Mutating a minibinder against a TsaA-like domain-containing protein

The target is a TsaA-like domain-containing protein, or possibly one domain of it: MLVTFNPIGTVKIEDGWYYIELKEKFFEATLGLDEFSHIQVIWWFNLYDSEESRNYFVMDKPYKKGPEKVGVLASRSPIRPNPIAVTVSRLAAVDKQKHRLELGYIDAEDGTPVLDIKPYHPSEDKVRDVVMPAWCRHWPDCIEANEGFDWSKEFNFPAE

The starting binder is a three-helix design of 64 residues: RKYSPEEEWAFAALLFLLRRYAHRGDERGMDEALSLAERVFPDRADEFERIFEENYERLRRRRR

Predicted structure:
Amino acid sequence: MLVTFNPIGTVKIEDGWYYIELKEKFFEATLGLDEFSHIQVIWWFNLYDSEESRNYFVMDKPYKKGPEKVGVLASRSPIRPNPIAVTVSRLAAVDKQKHRLELGYIDAEDGTPVLDIKPYHPSEDKVRDVVMPAWCRHWPDCIEANEGFDWSKEFNFPAE
Amino acid sequence: RKYSPEEEWAFAALLFLLRRYAHRGDERGMDEALSLAERVFPDRADEFERIFEENYERLRRRRR
């Protein structure tokens, strides 16, 4: 069965700020969203979407401290069967004039298609007592903690 | 040339580093990330530099 998605907007990076610019017909759907401090942005890794990449399932030691093999579903790699990303971001403002949501940060290119948005709330999105493998247990325990974390030491690059 | 999925993952990881350093205004980290990108993907160096310039110029003006 084929499924289809209708992007609701695009990522815009402008004048030092990150936005989601929504199509006009969808903007009214954000009513009430400004009461939440954080949102989930579901977006398309369009720049990495190829038939070959969608059929690549097991990574060879992508993390320096990790196992020799990691399945792509046990990672956040854009190289995966359906290259969809989920990003939790601070919602800084809602601009009714330009139909834009201002974000704190999103790791996406200007022009990236946005598929959906959901409010972040702990009843769905927070797990106490999470268990993770020993090799990544030192990773930040919340998005704010990334500020002091050096990710450059975590990835296993070829020819390094 | 055509890159393998492993190479595309590595490319994505380098862009993640670059965007994080740009967001923080960390010029030293950005220079180190660009240098690493040139070593790993010398034939895509211009692409990384264009992305760097677009993101760094936009984010440098940001007031927080």

The binder's first helix lies across the site, running from target Y56 and M59, past the aromatic W151, F155 and F157, toward the acidic D107 and E109. Its second helix also meets target F157, and its third reaches the target segment from I13 to Y18. All structures and binding effects here are computed, and would need experiments to confirm them.

Each variant is made from the best design so far, called the template, and compared with it. Mutations are always in the binder.

The first variant carries R19->I and R20->K in helix 1. R19 forms salt bridges with target D107 and E109, while R20 only grazes target Y105 and N146. Predicted binding is reduced, so the starting design remains the template. Both new side chains make only glancing contacts. Losing the charge pairing is the likely cause, although the two mutations are not separated.

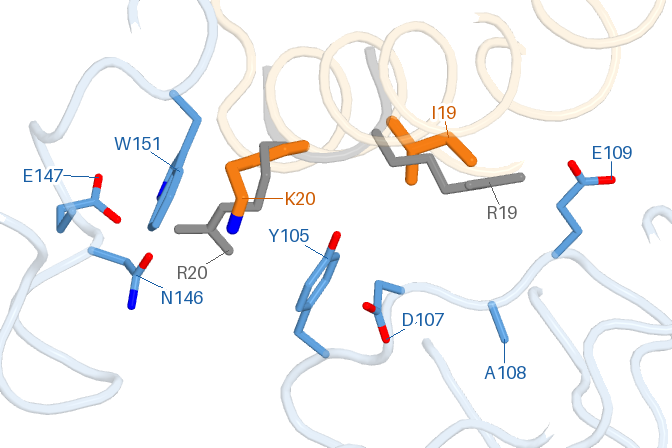
R19->I and R20->K near target Y105, D107, E109 and N146, with old side chains in gray, new ones in orange and target residues in blue. Only one of the repeated predictions is pictured each time, with dashes for its possible hydrogen bonds; the discussion ignores those that don't recur across predictions.

Next come Y21->W in helix 1 and R58->K in helix 3. Y21 brushes target D150 and S152. R58 rests on target I13 and D110 and hydrogen bonds to the backbones of I13 and G16. The pair is predicted to be tolerated, and the template stays. Tryptophan is as peripheral as tyrosine was, and lysine holds no lasting contact, which suggests that these arginine contacts are dispensable.

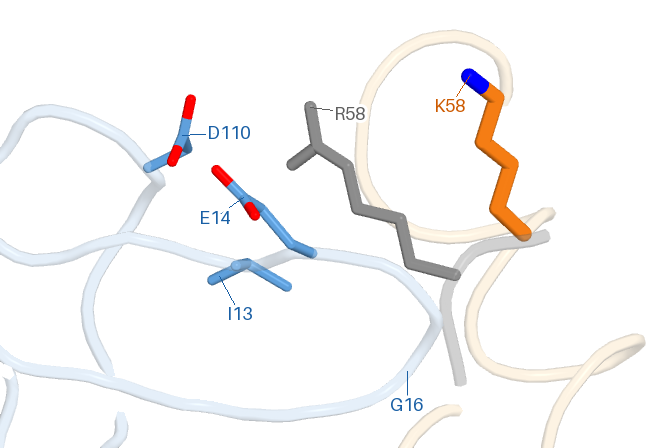
R58->K beside target I13, G16 and D110.

E6->M in helix 1 is paired with E54->R in helix 3. E6 lies against target Y56 and hydrogen bonds to it, but sits close to the like charge of target D60. E54 has no stable partner on the target. Predicted binding is improved, and both mutations enter the template. M6 nestles against target Y56 and M59, while R54 makes no persistent contact in this model. Trading charge repulsion for nonpolar packing is a plausible reason, though the charge reversal at position 54 may also contribute.

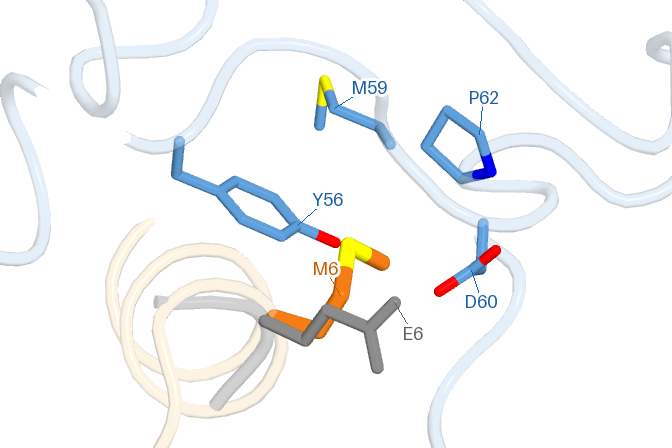
E6->M among target Y56, M59, D60 and P62.

A10->Y changes a helix 1 alanine that touches target P158. This is predicted to strengthen binding, and it is carried forward. The tyrosine spreads over target N156, F157 and P158 and hydrogen bonds to the N156 backbone, while binder W9 gains contact with target Y63. The larger side chain appears to use loop surface that a methyl group cannot reach.

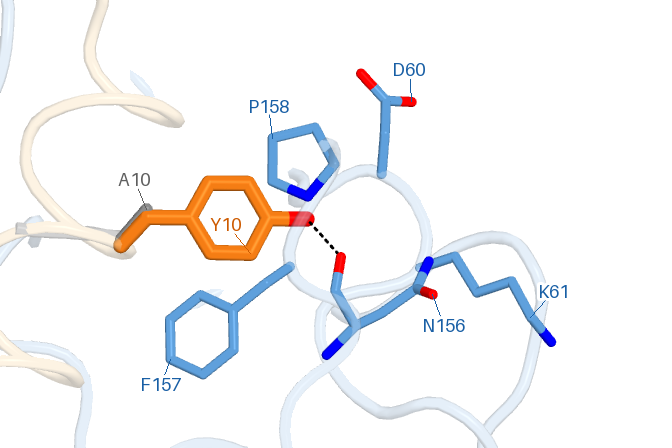
A10->Y beside target N156, F157 and P158.

Another variant combines E8->H in helix 1 with R61->A in helix 3. In the template, E8 leans on target I79 and R61 on target D15. The combination is predicted to be advantageous and becomes the template. The new residues keep the same partners, so their own contacts do not explain the gain. Elsewhere, binder F16 meets target D107, and binder R24 and R62 gain hydrogen bonds to the backbones of target E147 and D15, respectively. The whole binder may settle better, but neither mutation can be credited alone.

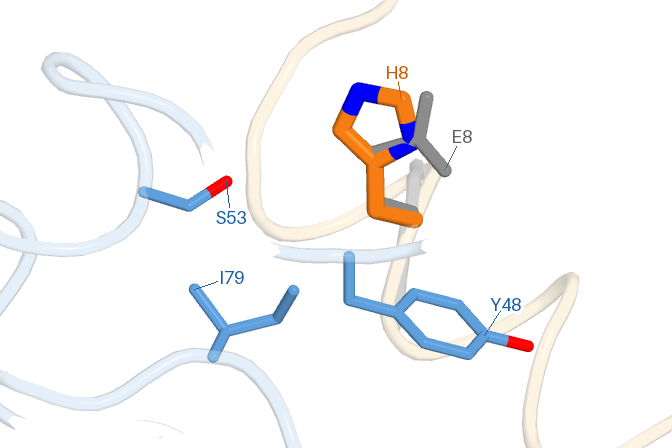
E8->H near target Y48, S53 and I79.

H23->I replaces a helix 1 histidine that lies against target Y105. Predicted binding is greatly reduced, and the mutation is dropped. The isoleucine finds no lasting contact, and the binder adopts a different pose. The contact between the two rings may help to position this end of the helix.

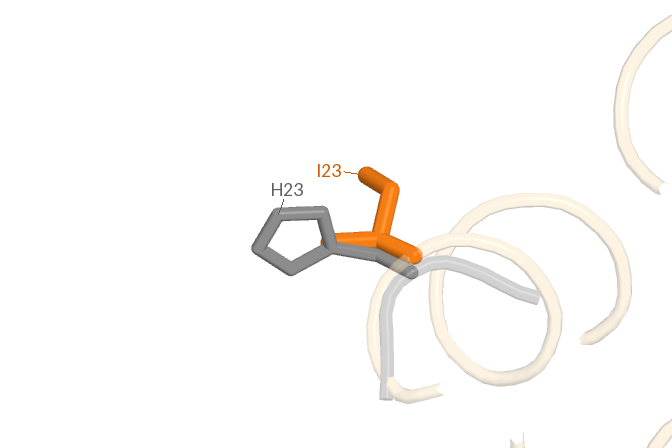
H23->I, with the old binder laid onto the new pose.

I51->F and R58->F put two aromatic rings into helix 3. I51 has no regular contact with the target, and R58 now rests on target I13 and G16. Together they are predicted to be very damaging, and the template is retained. F51 only skims target E109, and F58 skims D15 and G16. Far from either mutation, binder H8 gains contacts with target Y48 and S53, but binder Y10 loses target N156 and binder F16 loses target D107. Changes in helix 3 thus seem able to disturb the seating of helix 1.

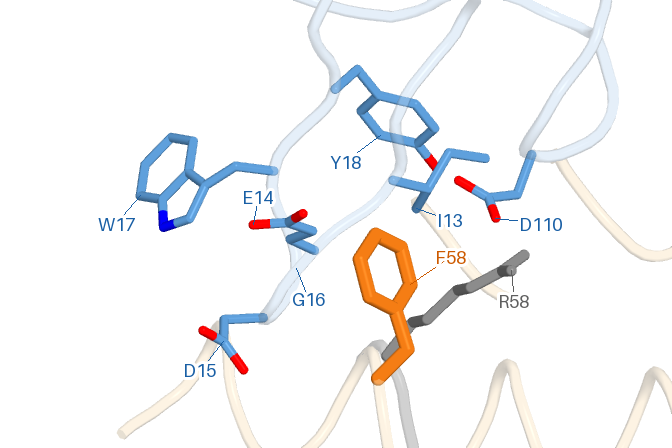
R58->F near target I13, D15, G16 and Y18.

R58->F is then combined with V40->A in helix 2. The valine contacts target F157 and P158, and the arginine target I13 and G16. This variant is predicted to weaken binding sharply and is set aside. A40 falls out of contact. F58 touches target I13, G16 and Y18, but binder R62 loses its backbone hydrogen bond with target D15 and its packing against G16. Losses at two separate patches may add up.

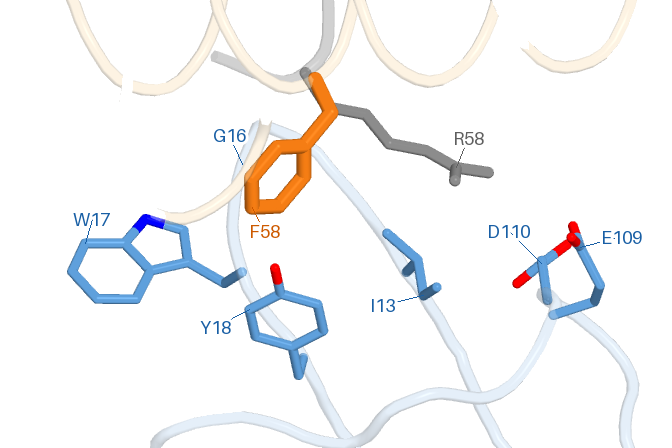
R58->F with target I13, G16, W17 and Y18.

A further pairing joins R58->F to W9->F in helix 1. W9 sits among target M59, P62, Y63, S77 and F155, away from the contacts of R58 with target I13 and G16. Predicted binding is reduced, and neither mutation is kept. F9 retains all the tryptophan's partners and F58 adds target Y18, but binder L17 loses target F155 and binder R62 again loses its bond to target D15. Either mutation could be responsible.

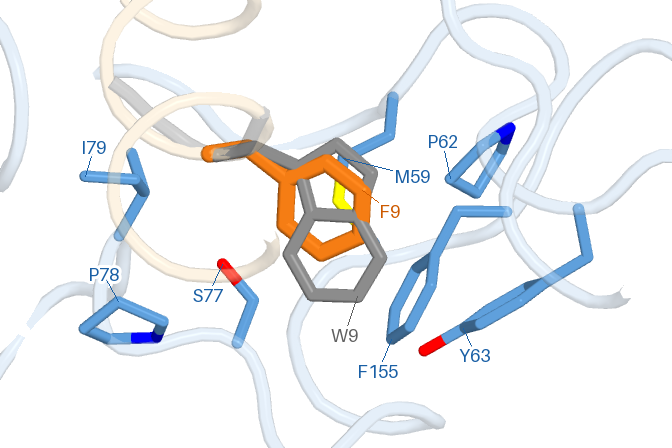
W9->F surrounded by target M59, P62, Y63, S77 and F155.

Y10->F and F16->K both fall in helix 1. Y10 covers target N156 to P158 and bonds to the N156 backbone, while F16 contacts target D107, W151 and F155. A large reduction in binding is predicted, so the template stands. F10 keeps the packing but lacks the hydroxyl for the hydrogen bond. K16 forms a salt bridge with target D107 but gives up both aromatic partners, and binder L17, R20 and R24 also lose contacts. The new charge pair probably cannot repay these combined losses.

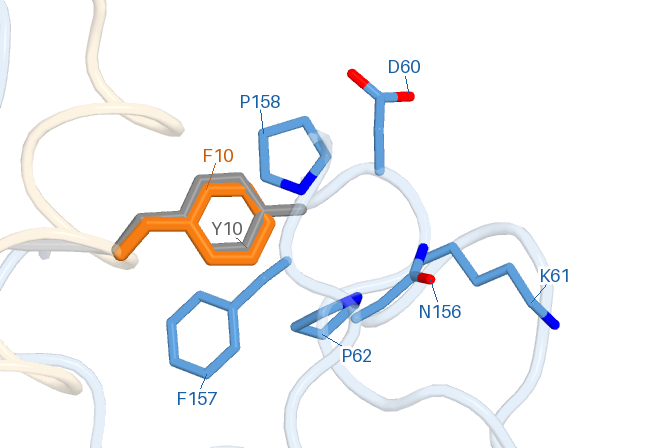
Y10->F against target N156, F157 and P158.

I51->F is now made alone, at a position with no sustained target contact. It is predicted to be strongly damaging and is discarded. The ring just reaches target E109, and a salt bridge that binder R54 makes with E109 in the template disappears. Binder Y10 again loses its hold on target N156. The added bulk may shift how the helices sit, which would let a residue outside the interface affect contacts within it.

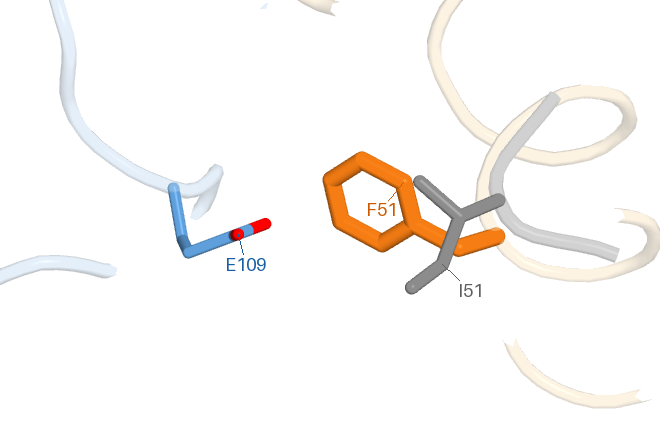
I51->F near target E109.

H8->V and Y10->M alter the helix 1 residues that meet target I79 and the target's N156 to P158 stretch, respectively. The pair is predicted to weaken binding and is not adopted. V8 keeps target I79 and adds Y48. M10 still touches target F157 and P158 but loses N156 and its hydrogen bond, and binder V40 loses target P158. The contacts point to position 10 as the likelier cause, without proving it.

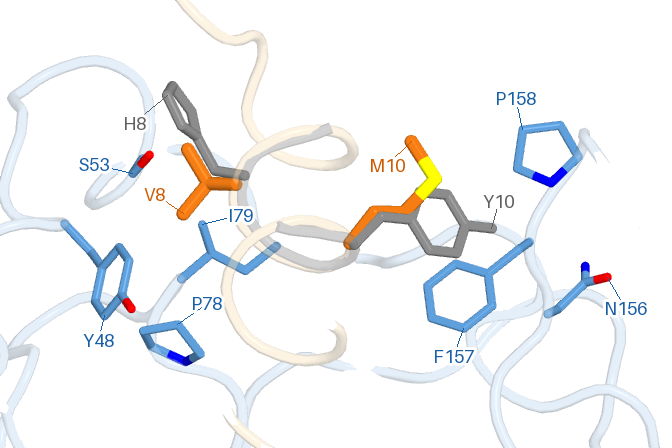
H8->V and Y10->M with target Y48, I79, N156, F157 and P158.

R58->F by itself replaces the arginine lying on target I13 and G16. Predicted binding is reduced, so arginine stays. Phenylalanine touches the same residues, but binder R62 loses its backbone bond with target D15. Since the earlier lysine variant is tolerated, this position may prefer a flexible, positive side chain to a rigid ring, in keeping with the acidic target residues nearby.

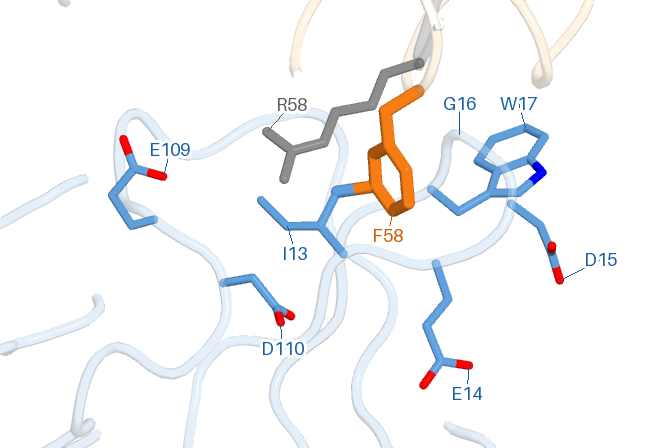
R58->F beside target I13, D15, G16, E109 and D110.

L15->A shortens a helix 1 leucine that lightly brushes target Y48, D107 and E109. Predicted binding is unchanged, and the template keeps leucine. Alanine retains a faint contact with target Y48, and binder R58 gains a salt bridge with target E109. The leucine seems to add little at this edge of the interface.

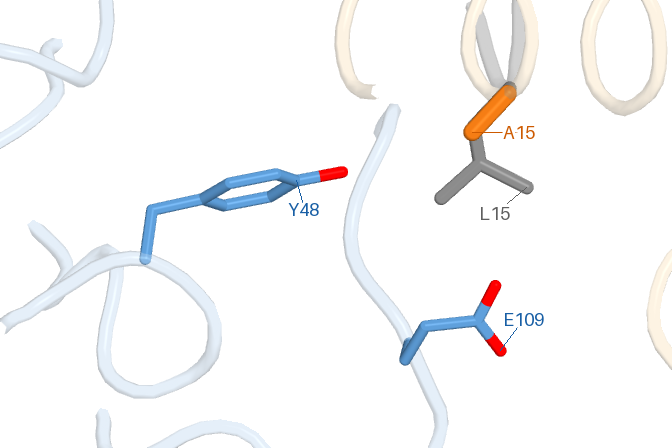
L15->A near target Y48 and E109.

W9->F returns alongside R24->L. W9 occupies the patch around target M59, Y63 and F155, and R24, further along helix 1, hydrogen bonds to the backbones of target N146 and E147. The variant is predicted to be tolerated but does not replace the template. F9 keeps the same partners, L24 leaves the interface, binder M6 gains target P62 and binder L17 loses target F155. Unless the effects cancel, a smaller ring suffices at position 9 and the R24 bonds matter little. This also suggests that R58->F drives the predicted loss in its pairing with W9->F.

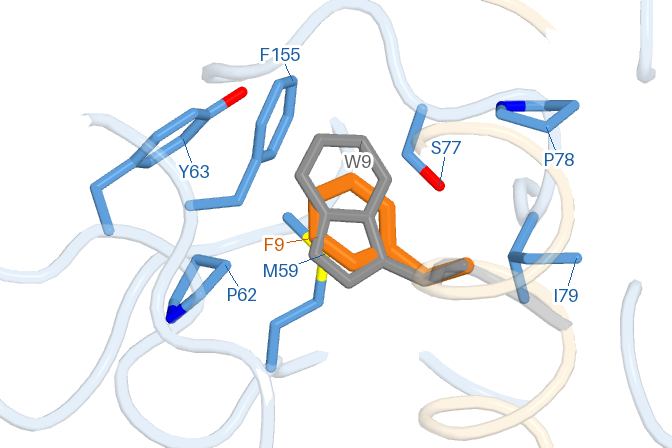
W9->F among target M59, P62, Y63 and F155.

Y10->V and L17->F come together in helix 1. Y10 lies along target N156 to P158, and L17 fits among target W151, S152, F155 and F157. Predicted binding is severely reduced, and both are rejected. No reliable bound arrangement emerges, so there are no new contacts to interpret. Valine may be too short and phenylalanine too bulky for their respective places.

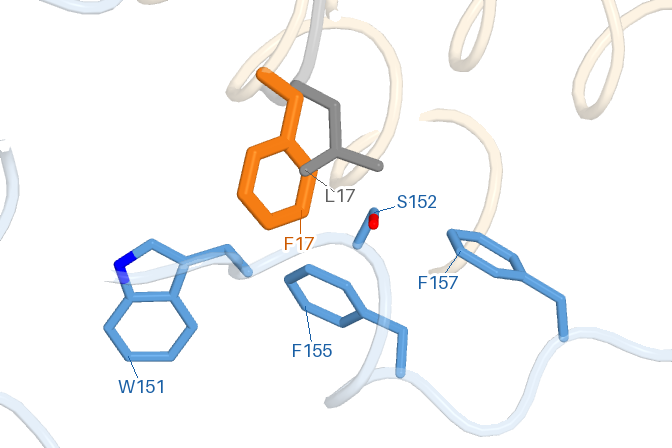
L17->F with target W151, S152, F155 and F157, the variant laid onto the template's pose.

V40->A alone trims the helix 2 valine that touches target F157 and P158. The mutation is predicted to be damaging, and valine is retained. Alanine keeps neither contact, so the valine's extra methyl groups probably complete the nonpolar packing around this target loop.

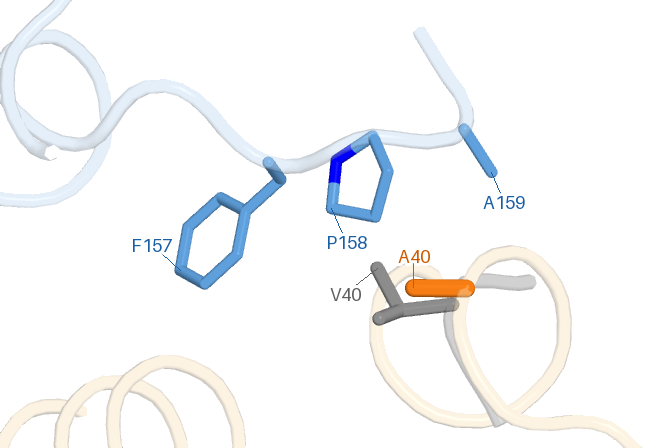
V40->A opposite target F157, P158 and A159.

L17->H in helix 1 is combined with R39->Y in helix 2. L17 contacts target W151, S152, F155 and F157, whereas R39 scarcely reaches target A159. This is predicted to weaken binding greatly, leaving the template as it is. H17 hydrogen bonds to the target S152 backbone but loses F157, and Y39 settles on target A159. Binder F16 also loses target F155, and binder R24 its bond to target E147. A polar ring in a hydrophobic cluster is the likely problem, though the mutation at position 39 may share the blame.

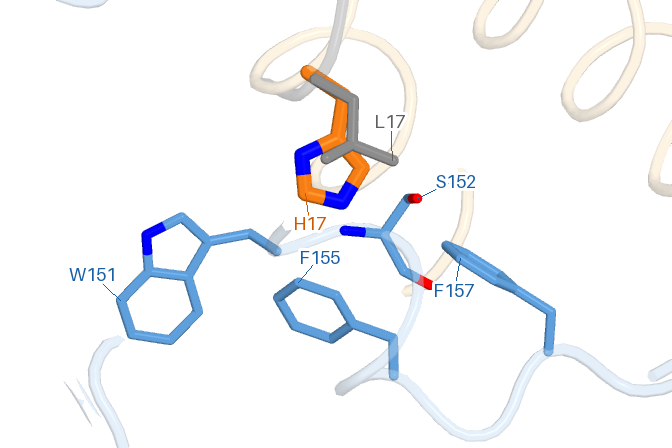
L17->H among target W151, S152, F155 and F157.

The best design carries E6->M, E8->H, A10->Y, E54->R and R61->A. Its interface is confidently modelled, and its predicted binding is greatly improved over the start. Its sequence is: RKYSPMEHWYFAALLFLLRRYAHRGDERGMDEALSLAERVFPDRADEFERIFERNYERLRARRR

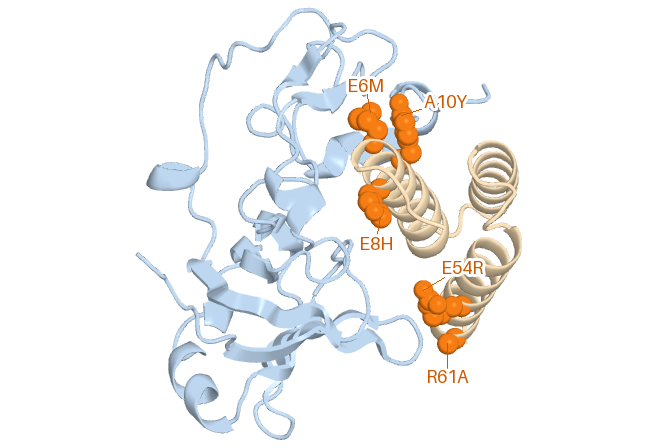
The final complex, with the target in pale blue, the binder in pale orange and the side chains that differ from the start as orange spheres.

The predictions favor a binder that presents a nonpolar face on helix 1. This means methionine at position 6 against target Y56 and M59, an aromatic ring at 9, and F16 and L17 against the target's W151, F155 and F157 cluster, supported by V40 from helix 2. Tyrosine at 10 gives the clearest single predicted gain, combining packing with a hydrogen bond to the target N156 backbone. Around this core, the models favor binder H23 on target Y105, binder R19 and R54 near the acidic patch of target D107 and E109, and arginine or lysine at 58. Binder positions 15, 21 and 24 appear more permissive.

The predictions argue against phenylalanine at binder positions 51 or 58, isoleucine at 23 and alanine at 40. On the less certain evidence of paired mutations, they also disfavor an acidic residue near target D60, replacing binder Y10 or R19, and polar side chains at 16 or 17, even when these gain a salt bridge or hydrogen bond.